User: This site on a HicA family toxin from Olivibacter sp. SDN3 mixes strand, helix and polar loops. How can a nanobody bury its greasy patches while replacing the hydrogen bonds that polar groups make with water?

Reply: It needs to match both shape and chemistry, which we can examine step by step, comparing each variant with the running best. All structures and binding effects here are computed predictions, not measurements.

User: The target sequence is: MLPFTQNTLDKLEALFKRMGYKVRYEKGNFRTGSCMLQSSKVIVVNRFSNIEVKINSLLDLLKTIDPDTSKLDEKQKQFYYTIKQTL

The starting nanobody is: QVQLQESGGGLVQAGGSLRLSCAASGRTSSLYAVGWFRQAPGKEREFVATVLWESGLTVYADFVKGRFTLSRDNAKNMVYLQMNSLKPEDTAVYYCGAGKKPSYVDAPANYDYWGQGTQVTVSS

A model of the two together, with the target as the first chain:
């Protein structure tokens, strides 16, 4: 189980950035929400979600894509595959 | 099972405005996103804008440049696309699509339900 901490969020953002995504925070309502734009490789996260919701939103997106992992370092690959296996 | 019905299309002069409506019915509580796409003759469906169903978070294609505004009426299960400063290149059939799972919202393949479309024609 991943801890719902800022460190976990930072690691997820770094993972997406290394895979070529930009992570952008935008205003939504207080409920959950994140999405991806394929054409610009942008991940949009609801700024008003609490940290647990932000982390879970990013995990949900990660499990729906098959990204290029070739540029991940070994720790990031281990983190990525751990997440994909716990789906 | 979700059904989508677009309305509000028509003929308008360049610089004019139209408001498109998408009525969603059926099992709408599980939707992830509802968005607008457009298709001009001989072209593929092009992303316009989408709203995440629960949060109300909206995202727009770059060509919109603030001319279009997407909004949702939760009580009526309606999504509206307000289109201002219309240009002839906005001429297309506009489709409402709904997707059930987190995904790339600008990819038509990730939308599970589609309406039949409404024609928007912008004359010079």
């Amino acid at each position: 189980m991943l801890p719902f901490t800022q460190n976990t969020l930072d690691k997820l953002e770094a993972l997406f950035k290394r895979m070529g995504y930009k992570v952008r925070y935008e205003k939504g309502n207080f409920r959950t929400g994140s999405c991806m734009l394929q054409s610009s490789k942008v991940i949009v996260v609801n700024r008003f979600s609490n940290i647990e919701v932000k982390i879970n939103s990013l995990l949900d997106l990660l499990k729906t894509i098959d990204p290029d992992t070739s540029k991940l370092d070994e720790k990031q690959k281990q983190f990525y595959y751990t997440i994909k296996q716990t789906l | 099972q979700v059904q989508l019905q677009e309305s509000g299309g028509g003929l308008v002069q360049a610089g004019g405005s139209l408001r498109l409506s998408c009525a969603a019915s059926g099992r709408t509580s599980s939707l992830y996103a509802v968005g607008w796409f457009r298709q001009a003759p001989g072209k593929e469906r092009e992303f316009v804008a989408t709203v995440l169903w629960e949060s109300g978070l909206t995202v727009y294609a770059d060509f919109v440049k603030g001319r279009f505004t997407l909004s949702r009426d939760n009580a009526k299960n309606m999504v509206y696309l307000q289109m201002n400063s219309l240009k002839p290149e906005d001429t297309a059939v506009y489709y409402c699509g709904a997707g059930k799972k987190p995904s790339y919202v600008d990819a038509p393949a990730n939308y599970d339900y589609w309406g039949q479309g409404t024609q928007v024609t912008v004359s010079s």

Numbering is sequential along each chain, not by an antibody scheme. Indicate whether L57M, in the nanobody's CDR2, raises, lowers or preserves binding.

Reply: It is predicted to lower it. Methionine is longer and more flexible than leucine, but neither the start nor this variant is reliably placed on the target, so contacts cannot explain the result.

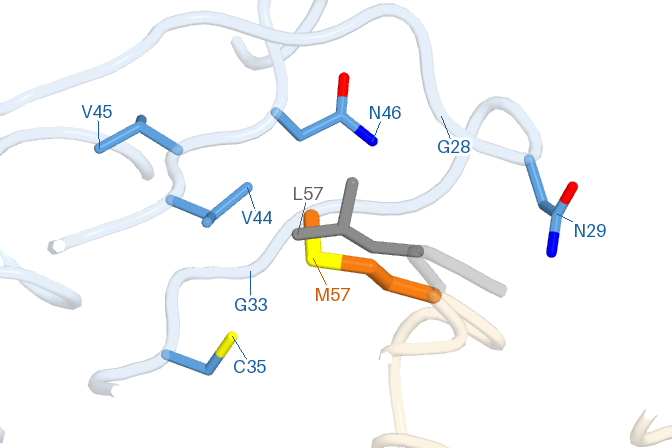
L57M near target N29, C35, V44 and N46, with the old side chain gray, the new one orange and target residues blue. In every panel, a dashed line is a polar contact in that particular model; only those that persist from model to model count as bonds in the text.

User: Verdict on V105L, in CDR3?

Reply: Detrimental, by prediction. Leucine adds hydrophobic bulk, but the binding geometry stays uncertain.

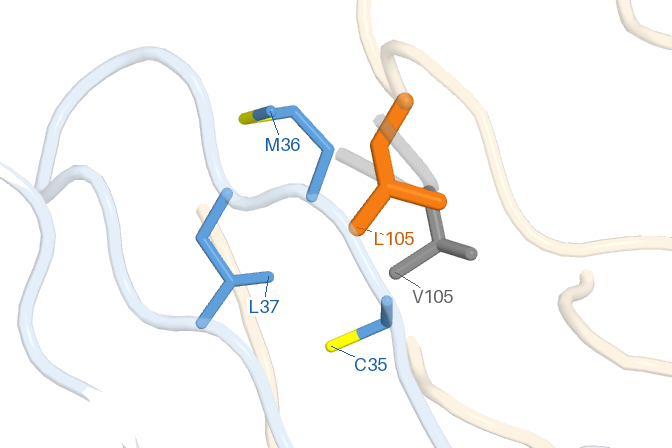
V105L beside target C35, M36 and L37.

User: Is binding diminished with L52Y in CDR2 plus Y104R in CDR3?

Reply: Yes, predicted binding is diminished. One loop gains an aromatic ring and the other trades one for a charge, with no dependable complex to show which matters.

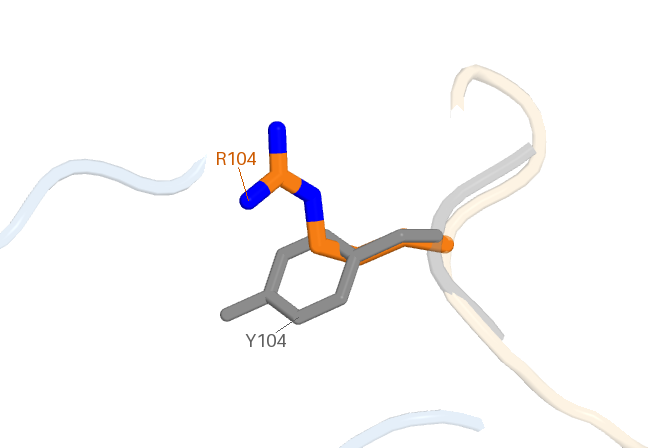
Y104R, with the old binder laid onto the new pose and no target residue close enough to draw.

User: Would Y104R with V105N bind less well than the running best?

Reply: Yes, less well in the model. Both replacements make CDR3 more polar, and the nanobody still finds no convincing position.

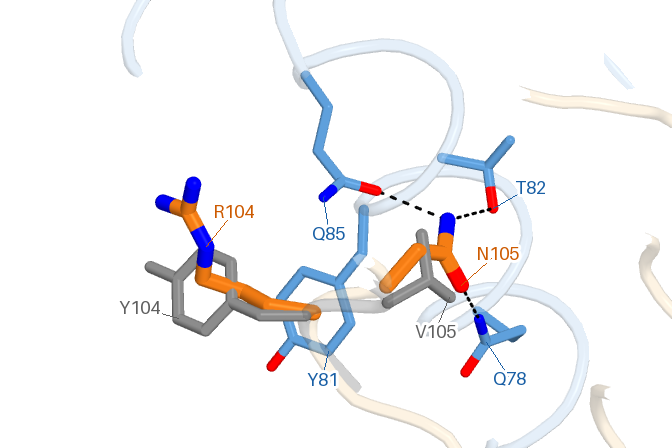
Y104R and V105N near target Q78, Y81, T82 and Q85, with the old binder laid onto the new pose.

User: Does L52I with D106E, in CDR3, represent an improvement?

Reply: No, a predicted regression. These conservative replacements shift a branch and lengthen an acid, leaving the placement unresolved.

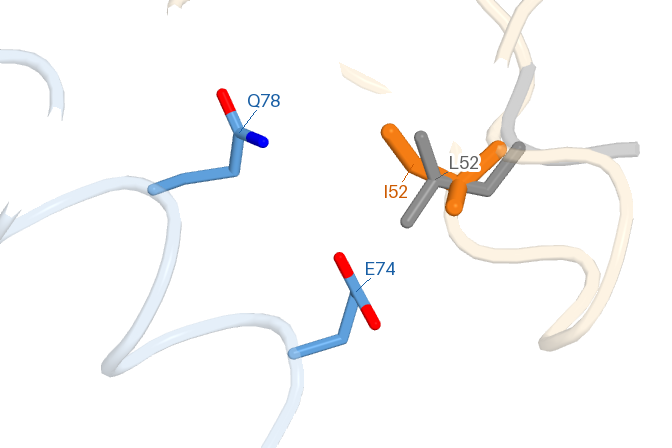
L52I near target E74 and Q78, with the old binder laid onto the new pose.

User: How would L52T with D106N change engagement with the target?

Reply: It is expected to weaken engagement. Hydrophobic surface and a negative charge are removed, but no trustworthy contacts tell us why that hurts.

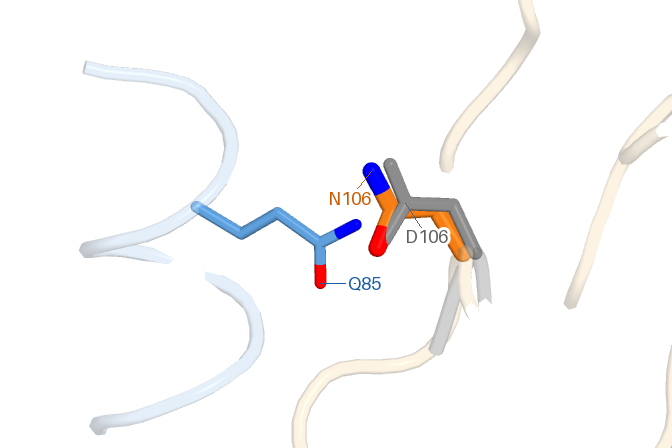
D106N near target Q85, with the old binder laid onto the new pose.

User: Indicate whether Y104V raises, lowers or preserves binding.

Reply: It lowers predicted binding. Valine lacks tyrosine's ring and hydroxyl, though the complex is too uncertain to assign a cause. The start remains the running best.

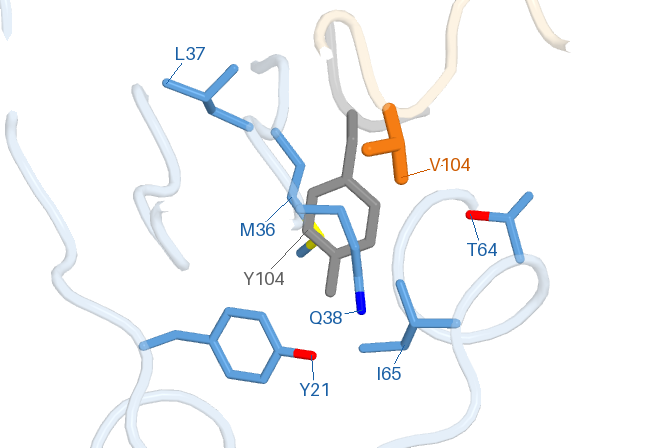
Y104V among target Y21, M36, L37, Q38 and I65.

User: Verdict on P102V with S103G, both in CDR3?

Reply: Beneficial, by prediction, and both carry forward. A well-defined complex now appears: V102 rests against the target's helical T64, and G103 forms a backbone-to-backbone hydrogen bond with the target's strand residue M36. Removing proline's constraint and adding glycine's flexibility may let the loop lie along that strand, although neither replacement can be credited alone.

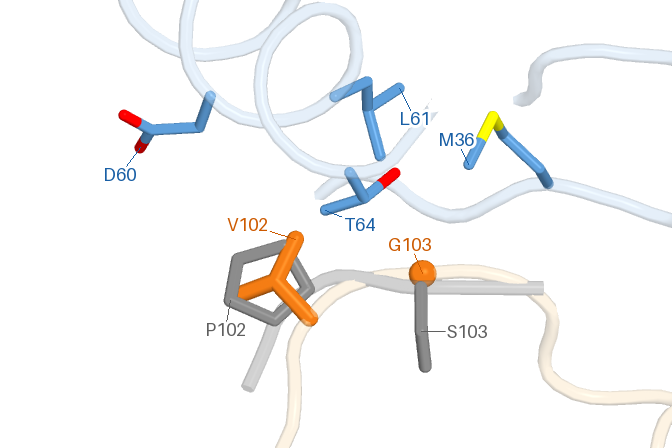
P102V and S103G beside target M36, D60, L61 and T64.

User: Is binding diminished with V59Y in CDR2 plus G103R?

Reply: Yes, greatly diminished in the prediction. In the running best, V59 sits against target L37 and G103 bonds to target M36. The variant has no credible docking, perhaps because one or both large side chains crowd the strand.

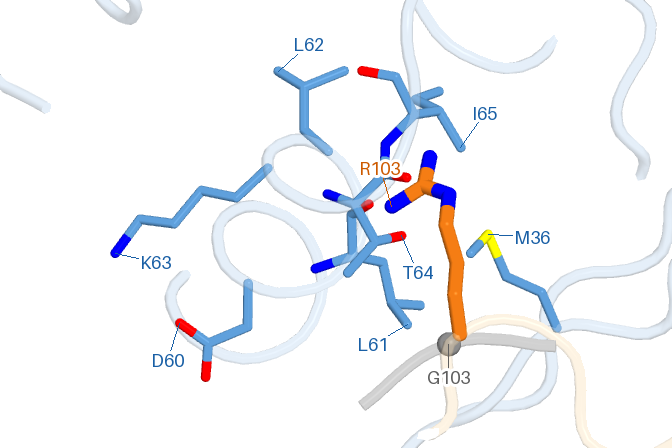
G103R near target M36, D60, L61 and T64, with the variant laid onto the earlier design's pose.

User: Would S55K in CDR2 with G103N bind less well than the running best?

Reply: Yes, it is modelled to bind less well. S55 uses its backbone to hydrogen-bond with the target's loop residue N29, while G103 holds target M36. With both replaced, the arrangement becomes uncertain, and either could be responsible.

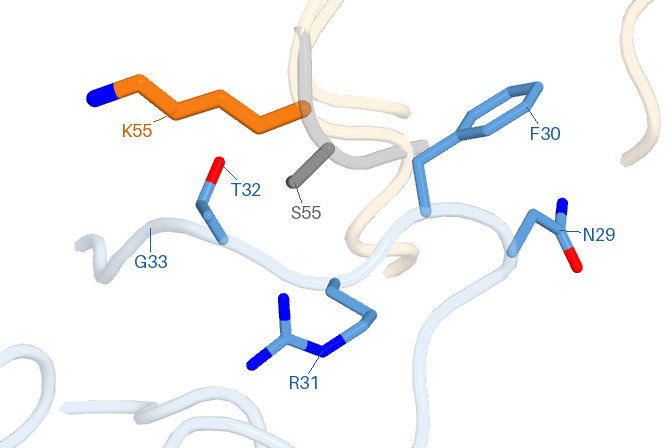
S55K beside target N29, F30, R31 and T32.

User: Does S55H with G103V represent an improvement?

Reply: No, a large predicted regression. The same backbone links to target N29 and M36 can no longer be established. A ring and a branched side chain may fit poorly where main chains approach so closely.

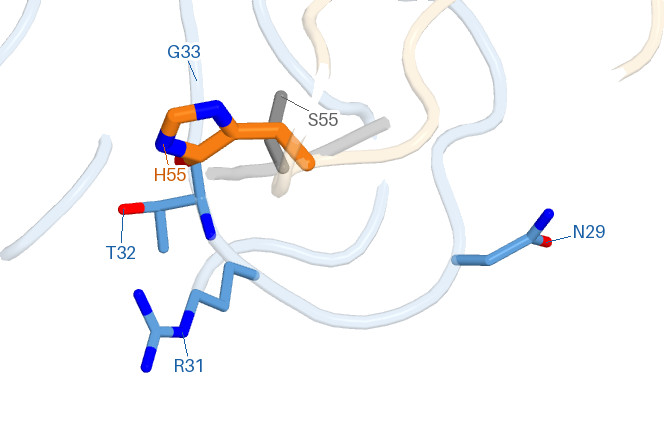
S55H beside target N29, R31, T32 and G33.

User: How would E54D in CDR2 with G103A change engagement?

Reply: It weakens predicted engagement, though the complex stays well defined. Where E54 only grazes target N29 and R31, D54 makes a backbone hydrogen bond to N29 and packs against R31 in a salt bridge. S55 gains a bond to the backbone of target T32, and V59 shifts from target L37 to C35 and V44.

However, A103 loses the hydrogen bond to target M36 and merely brushes it. That loss may outweigh the gains, suggesting that even a methyl group is unwelcome here.

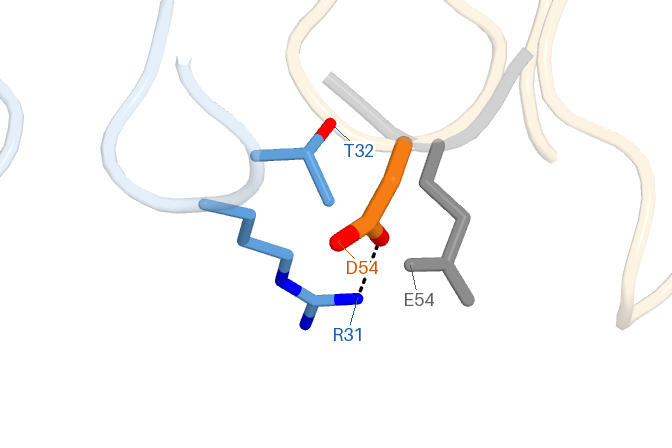
E54D beside target R31 and T32.

User: Indicate whether E54K with G56D, both in CDR2, raises, lowers or preserves binding.

Reply: It raises predicted binding, and both join the running best. E54 and G56 only skim target N29, whereas K54 hydrogen-bonds to it through the backbone and D56 also bonds to it. Asparagine's amide can donate and accept hydrogen bonds, so the gain plausibly comes from satisfying this loop more fully. Lysine's charge has no evident partner.

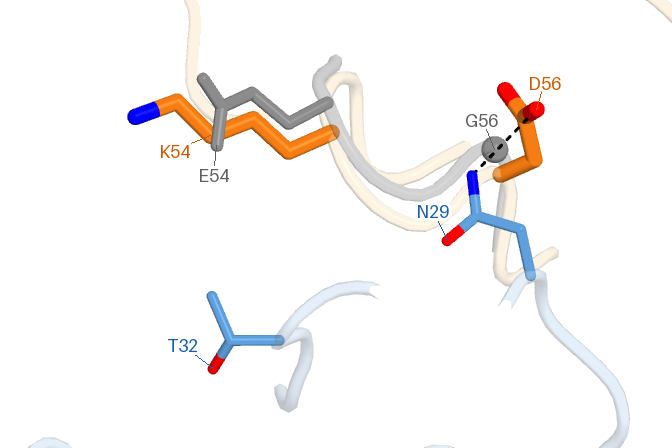
E54K and G56D beside target N29 and T32.

User: Verdict on L52I with Y104H?

Reply: Detrimental in the model. L52 covers target G33, S34 and C35, while I52 keeps only C35. Y104 hydrogen-bonds to target Y21 and lies against M36, L37 and Q38, while the shorter H104 loses Y21 and L37. Both replacements thin the interface, so either may contribute.

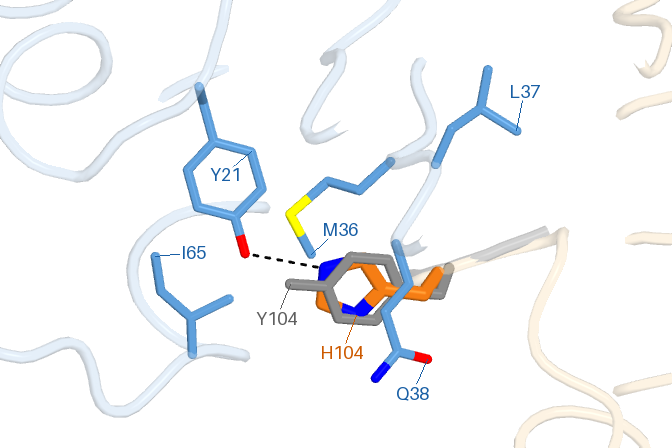
Y104H among target Y21, M36, L37, Q38 and I65.

User: Is binding diminished with D56N plus Y104D?

Reply: Yes, the predicted loss is large, and the nanobody no longer docks convincingly. D56 loses the charge it brings to target N29. Aspartate at 104 probably cannot reach target Y21 as tyrosine does, and would put a charge against the target's hydrophobic M36 and L37.

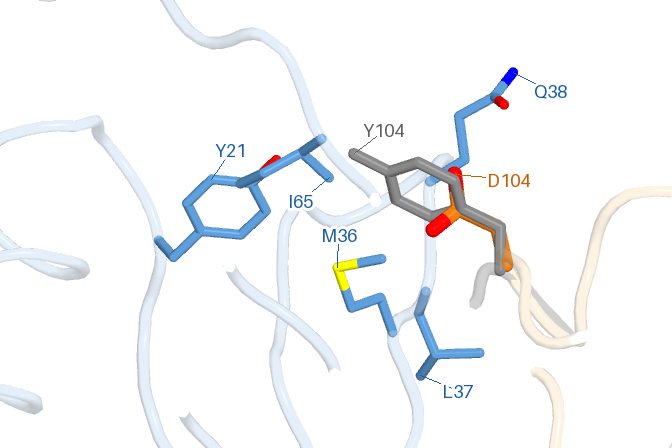
Y104D near target Y21, M36, L37 and Q38, with the variant laid onto the earlier design's pose.

User: Would S55P with V105R bind less well than the running best?

Reply: Yes, far less well by prediction, with no reliable placement. S55 bonds to target N29 through its backbone, while V105 packs against target C35 and pairs backbones with M36. Proline removes a backbone donor and arginine brings a long, charged chain, so either could disrupt an anchor.

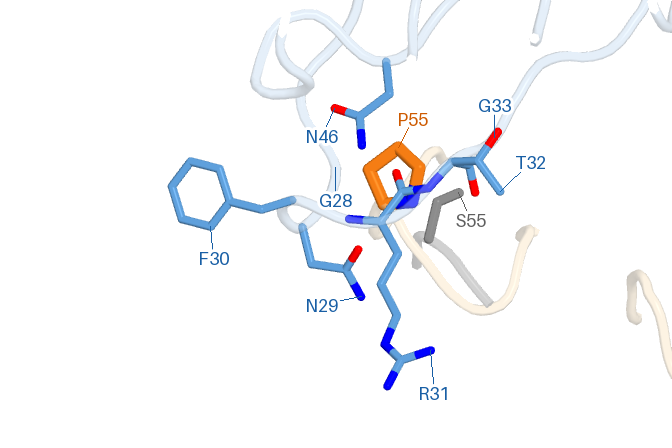
S55P near target G28, N29, R31 and T32, with the variant laid onto the earlier design's pose.

User: Does L57M, made on the present running best, represent an improvement?

Reply: Yes, a large predicted improvement, and it is kept. L57 touches target E26, V44 and N46, and M57 retains these while reaching K27 and V45. V102 also gains contact with target L61. The unbranched side chain probably follows this surface better. The same replacement is unfavorable in the starting design, which suggests that it pays off only once the loops are positioned.

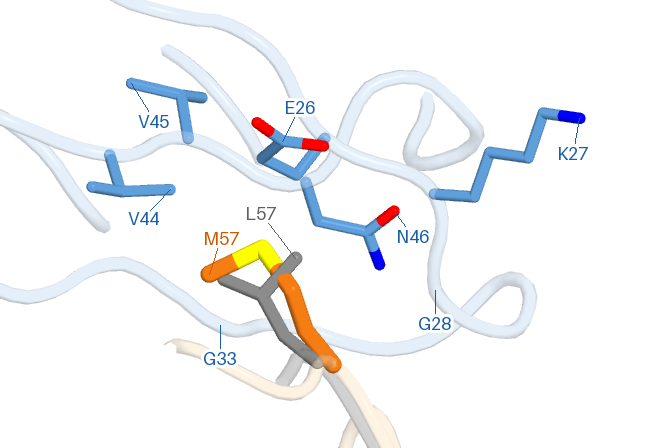
L57M among target E26, K27, V44, V45 and N46.

User: Which design is best overall?

Reply: The one combining E54K, G56D, L57M, P102V and S103G. It has a confidently modelled interface and is predicted to bind far better than the start.

Its sequence is: QVQLQESGGGLVQAGGSLRLSCAASGRTSSLYAVGWFRQAPGKEREFVATVLWKSDMTVYADFVKGRFTLSRDNAKNMVYLQMNSLKPEDTAVYYCGAGKKVGYVDAPANYDYWGQGTQVTVSS

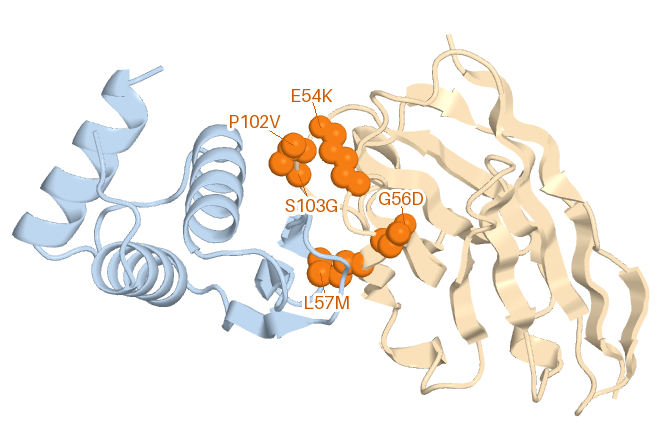
The whole final complex, with the target pale blue, the binder pale orange and side chains that differ from the start as orange spheres.

User: What does this target want from a binder?

Reply: The predictions favor a CDR3 that pairs backbones with target M36, using glycine at 103 and a compact valine at 105. Around them, hydrophobic V102 meets the target helix at D60 and L61, Y104 combines broad packing with a bond to target Y21, and D106 hydrogen-bonds to target Q38 and S39.

In CDR2, they favor K54, a small S55 and D56 bonding to target N29, with flexible methionine at 57 spanning target E26, K27 and V44 to N46. L52 and V59 add hydrophobic cover over target C35 and L37, while CDR1's Y32 bonds to the backbone of target S34.

They disfavor any side chain tried at 103, bulk or proline at 55, smaller or charged residues at 104, and replacing L52 or V105. Most of these warnings come from paired replacements, so individual blame remains an inference.